User: How can an antibody grip a site that mixes acidic and basic side chains with exposed hydrophobic ones?

Reply: It has to pair charges while covering nonpolar surface, without stranding polar groups away from water. The target here is an isomerase from Candidatus Berkelbacteria. All structures and outcomes below are computed, not measured.

User: These are the sequences, numbered sequentially along each chain rather than by an antibody scheme.

Target: MTVFESHKKEPWFSLIGSRQKSIEGRLRKGKYAKIKPGDYILVYSPGEKDCLKVKVLAVRYYDSFKDMLEREKLTRILPGVKNIETGIETYNKIYSREDEKNFGVAAIEIELLG

Starting Fv, the initial baseline: VH: QVQLQQSGPELVKPGVSVKISCKASGYTFTMYLMYWVKQRPGQGLEWIGWIQPDLGITKYNEKFKGKATLTADTSSSTASMQLSSLTSEDSAVYFCARGGLYGMDYWGQGTSVTVSS VL: DIVLTQSPASLAVSLGQRATISCRASESLDEDGVNYLNWYQQKPGQPPKLLIYRASKLESGIPARFSGSGSRTDFTLTINPVEADDVATYYCQQSLEQPWTFGSGTKLEIK

What does heavy-chain Leu33→Asp do?

Reply: It is predicted to bind worse. In CDR-H1, leucine rests against the target's Glu5 and Leu42, and the mutant has no reliable pose. Aspartate probably sacrifices hydrophobic contact while repelling Glu5.

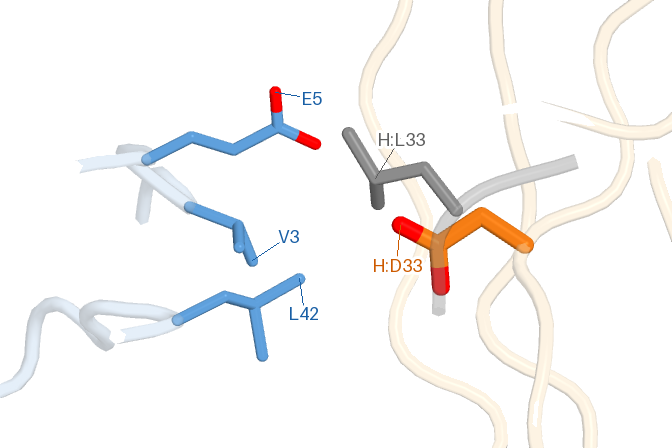
Heavy-chain Leu33→Asp beside target Val3, Glu5 and Leu42, with the old side chain gray, the new orange and target residues blue. The close-ups each come from a single predicted structure, whose polar contacts are dashed; some don't hold up in repeat predictions, and the text doesn't count them.

User: And heavy-chain Leu55→Gly?

Reply: The predicted effect is negative. This CDR-H2 leucine lies against target Tyr40. The mutant's placement is uncertain, but glycine has no side chain to cover that ring.

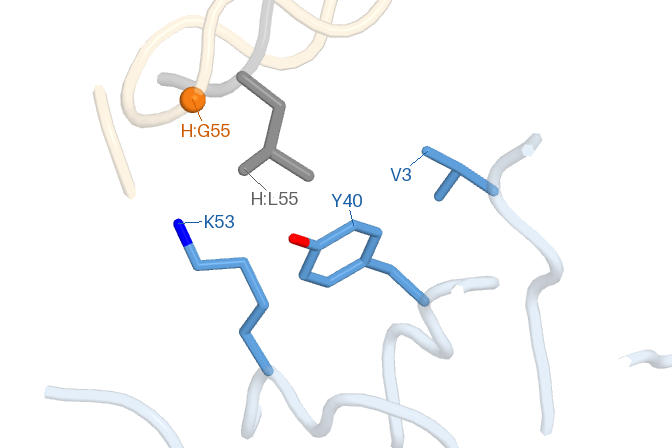
Heavy-chain Leu55→Gly, overlaid on the baseline pose, near target Val3, Tyr40 and Lys53.

User: What about heavy-chain Leu55→Ser + light-chain Tyr36→Ala?

Reply: This mutant underperforms in silico, with no dependable pose. Serine is a small, polar substitute against target Tyr40, and alanine cannot make the hydrogen bond from CDR-L1 to target His7. Either loss could matter.

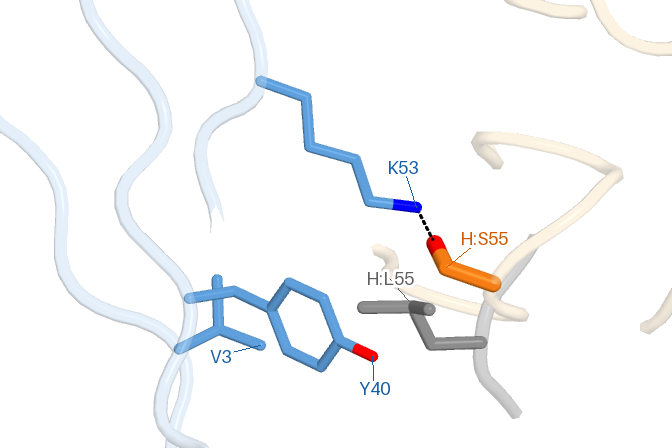
Heavy-chain Leu55→Ser near target Val3, Tyr40 and Lys53.

User: Heavy-chain Leu101→Ser + light-chain Gln98→Tyr?

Reply: The pair is predicted to diminish binding. Leu101 in CDR-H3 touches target Glu5, Ser6, His7 and Tyr44, while Gln98 in CDR-L3 hydrogen-bonds to Glu5. Shrinking one and enlarging the other may spoil the fit, but the new geometry is unresolved.

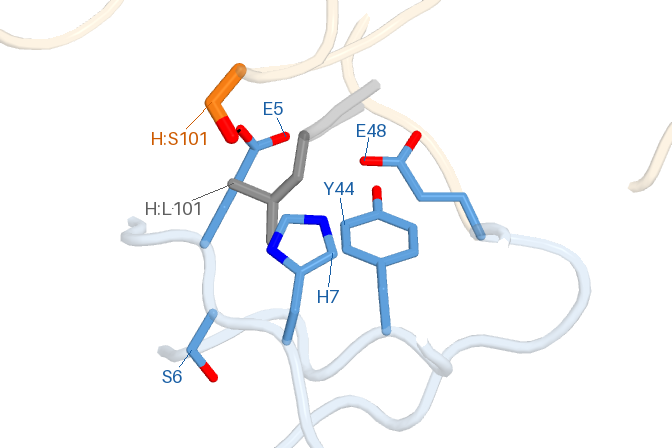
Heavy-chain Leu101→Ser among target Glu5, Ser6, His7, Tyr44 and Glu48.

User: How does heavy-chain Gln52→Glu fare?

Reply: It is predicted to bind far better and becomes the baseline. Glutamate keeps glutamine's contact with target Val3 and adds a salt bridge to Lys53, which already pairs with heavy-chain Asp54. Nearly the same shape now carries a complementary charge, a likely source of the gain. Heavy-chain Thr30 and Met31 also gain backbone hydrogen bonds to target Lys53 and Tyr44, respectively.

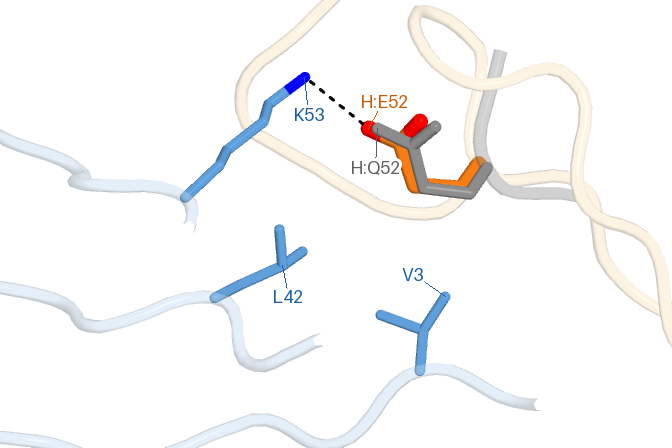
Heavy-chain Gln52→Glu beside target Val3, Leu42 and Lys53.

User: And light-chain Asp32→Glu?

Reply: The predicted effect is neutral, so the baseline stays. The longer CDR-L1 acid keeps its salt bridge to target Arg26, touches Ile94 and adds a hydrogen bond to Tyr95. Heavy-chain Leu101 loses its backbone hydrogen bond to target Glu48, perhaps offsetting this.

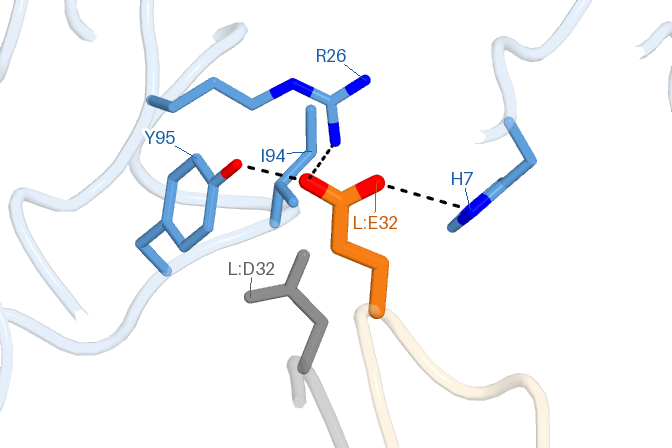
Light-chain Asp32→Glu near target His7, Arg26, Ile94 and Tyr95.

User: What happens with light-chain Asp32→Tyr + Glu97→Trp?

Reply: They are predicted to destabilize the complex severely. The original acids pair with target Arg26 and, from CDR-L3, Lys34. No trustworthy pose emerges, but neutral aromatics cannot preserve those salt bridges.

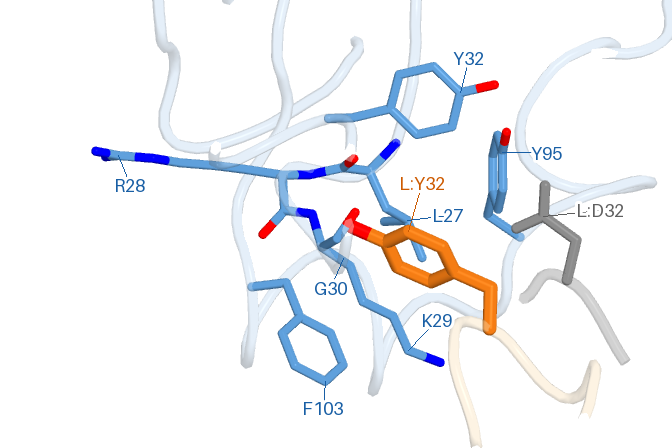
Light-chain Asp32→Tyr, overlaid on the baseline pose, near target Lys29, Tyr32 and Tyr95.

User: Heavy-chain Glu52→Tyr + light-chain Tyr36→Phe?

Reply: This mutant is predicted to bind worse. Tyr52 touches target Val3 and Leu42 and hydrogen-bonds to Lys53, but the salt bridge disappears, as do backbone hydrogen bonds from heavy-chain Thr30 and Leu101. Light-chain Tyr36 only grazes target His7 in the baseline, and phenylalanine makes no lasting contact. The lost charge seems the likelier cause, though it is not isolated.

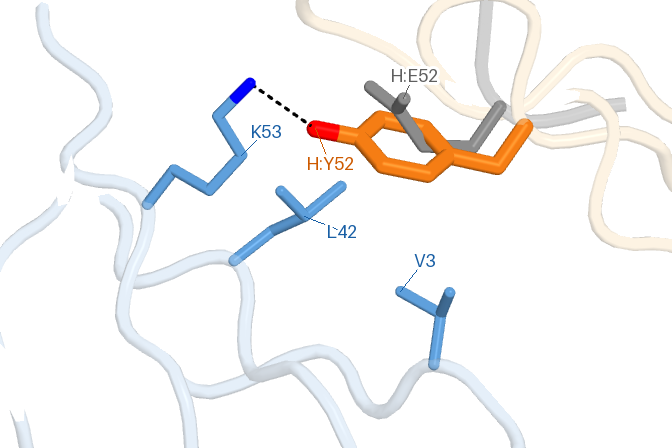
Heavy-chain Glu52→Tyr beside target Val3, Leu42 and Lys53.

User: And heavy-chain Asp54→Glu + light-chain Asp30→His?

Reply: Predicted binding is essentially unchanged, and neither change is kept. Either acid in CDR-H2 reaches target Lys53, while either residue in CDR-L1 merely brushes target Lys29.

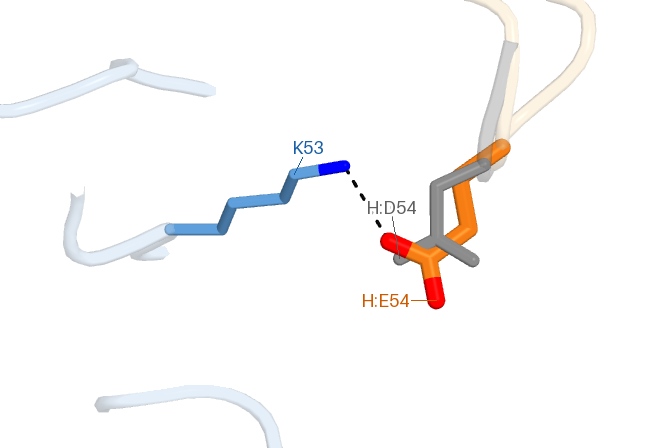
Heavy-chain Asp54→Glu beside target Lys53.

User: What of light-chain Glu31→Phe + Gln98→Tyr?

Reply: The predicted effect is strongly negative. Glu31 in CDR-L1 forms a salt bridge with target Lys31, and Gln98 hydrogen-bonds to target Glu5. With both replaced, the model cannot place the antibody reliably, and the blame cannot be divided.

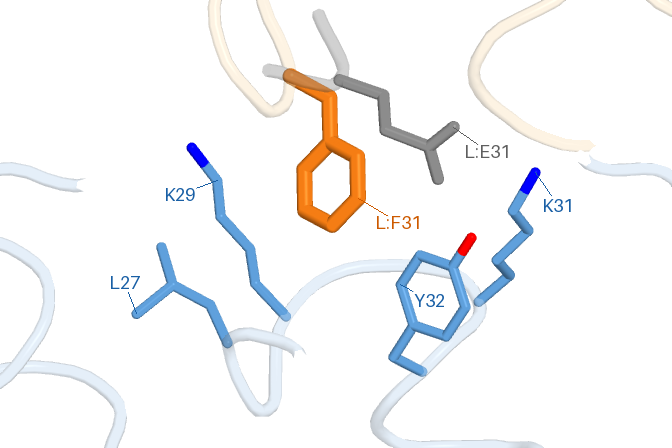
Light-chain Glu31→Phe near target Leu27, Lys29, Lys31 and Tyr32.

User: Heavy-chain Tyr32→Arg + light-chain Glu31→Phe?

Reply: This pair outperforms in silico and becomes the baseline. In CDR-H1, tyrosine hydrogen-bonds to the backbone of target Glu48, whereas arginine forms a salt bridge with that residue and lies against Tyr44. Phe31 trades the bridge to target Lys31 for packing on Lys29 and Gly30, and light-chain Asp32 switches from target Arg26 to Lys29. Phenylalanine is evidently tolerable here, which casts suspicion on Gln98→Tyr in the previous mutant.

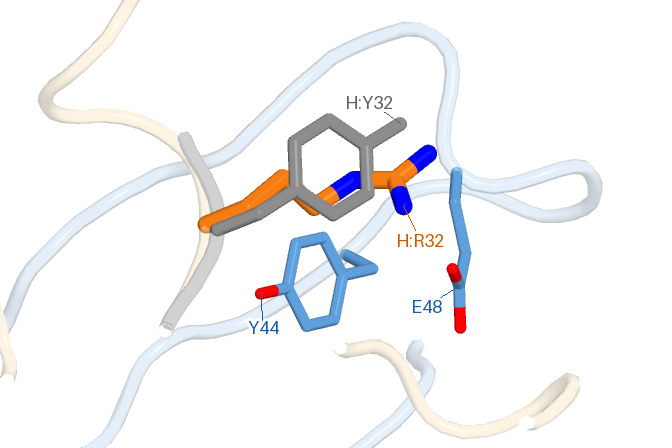
Heavy-chain Tyr32→Arg beside target Tyr44 and Glu48.

User: How about heavy-chain Leu101→His + light-chain Asp32→Glu?

Reply: Together they are predicted to boost binding greatly, and both are carried forward. Histidine keeps the backbone hydrogen bond to target Glu48 and packs there, leaving leucine's contacts with Glu5, Ser6 and His7. Neighboring heavy-chain Tyr102 now hydrogen-bonds to His7 and the Glu5 backbone. Light-chain Glu32 engages target Arg26 and Tyr95, whereas aspartate pairs with Lys29 but sits near the like-charged Asp99. Asp32→Glu alone is neutral on the earlier baseline, but its surroundings now differ, so histidine cannot take sole credit.

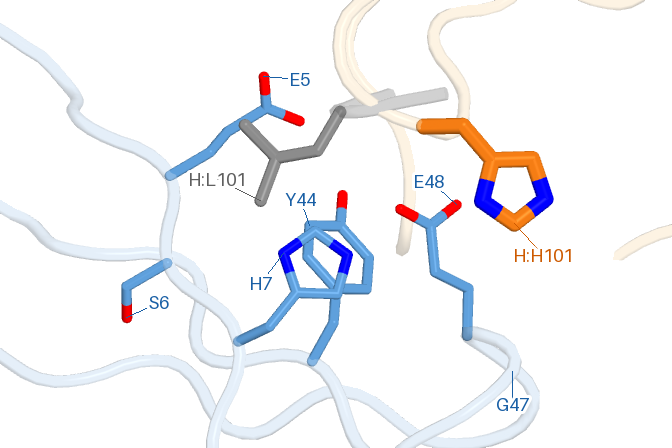
Heavy-chain Leu101→His near target Glu5, His7, Tyr44 and Glu48.

User: And heavy-chain Met31→Arg + His101→Ser?

Reply: The mutant is predicted to bind much worse. In CDR-H1, arginine hydrogen-bonds to the backbone of target Cys51, but methionine's packing there and its backbone bond to Tyr44 are gone. Serine retains histidine's Glu48 contacts, yet heavy-chain Tyr102 loses its hold on target Glu5 and Lys31. Histidine may help position that neighbor, though either change could be responsible.

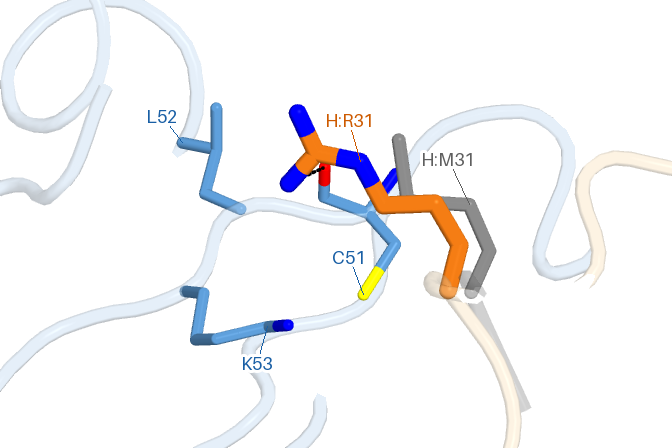
Heavy-chain Met31→Arg beside target Cys51, Leu52 and Lys53.

User: What does heavy-chain Arg32→Phe do?

Reply: It underperforms badly in silico. Phenylalanine touches target Tyr44 and Glu48 but cannot supply arginine's salt bridge or hydrogen bond to Glu48. CDR-H3 contacts also shift, with Tyr102 leaving target Glu5. This single change suggests that packing cannot replace arginine's polar interactions.

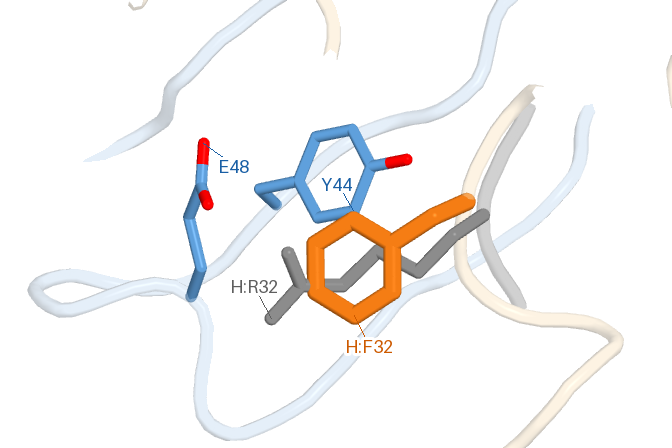
Heavy-chain Arg32→Phe beside target Tyr44 and Glu48.

User: Light-chain Phe31→Tyr + Glu32→Arg?

Reply: These are predicted to diminish binding sharply, leaving the pose undetermined. Phe31 nestles against target Lys29 through Tyr32, and Glu32 pairs with target Arg26. Reversing that charge plausibly causes repulsion, although the added hydroxyl could also interfere.

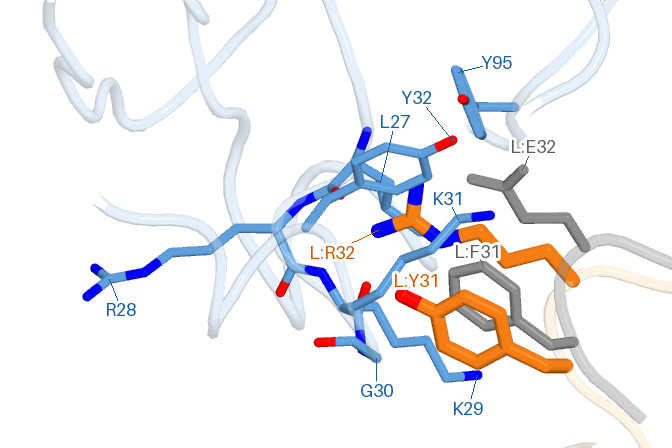
Light-chain Phe31→Tyr + Glu32→Arg, overlaid on the baseline pose, near target Arg26, Lys29, Tyr32 and Tyr95.

User: Which design is best overall?

Reply: It carries heavy-chain Tyr32→Arg + Gln52→Glu + Leu101→His and light-chain Glu31→Phe + Asp32→Glu. It is predicted to bind far better than the starting Fv, with a confidently modelled interface.

Final Fv: VH: QVQLQQSGPELVKPGVSVKISCKASGYTFTMRLMYWVKQRPGQGLEWIGWIEPDLGITKYNEKFKGKATLTADTSSSTASMQLSSLTSEDSAVYFCARGGHYGMDYWGQGTSVTVSS VL: DIVLTQSPASLAVSLGQRATISCRASESLDFEGVNYLNWYQQKPGQPPKLLIYRASKLESGIPARFSGSGSRTDFTLTINPVEADDVATYYCQQSLEQPWTFGSGTKLEIK

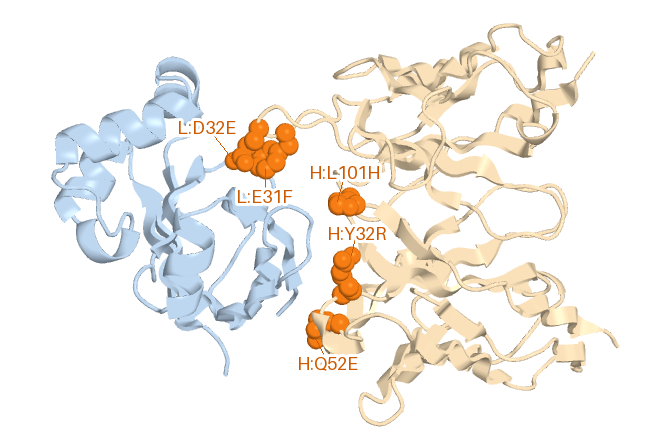
The final complex, with the target pale blue, the binder pale orange and changed side chains as orange spheres.

User: What does this target want from a binder?

Reply: The predictions favor matched charges beside preserved hydrophobic contacts. On the heavy chain, that means acids at 52 and 54 for target Lys53, arginine at 32 for Glu48, and leucines at 33 and 55 against Leu42 and Tyr40. Heavy-chain His101 with Tyr102, light-chain Phe31 along the target's Lys29–Gly30 loop, and light-chain Glu32 facing Arg26 are favored in combination.

The predictions argue against aspartate at heavy-chain 33, stripping the side chain from 55, or phenylalanine at 32. On evidence from paired changes only, they also discourage serine at heavy-chain 101, tyrosine at light-chain 98, and removing or reversing the charge at light-chain 32.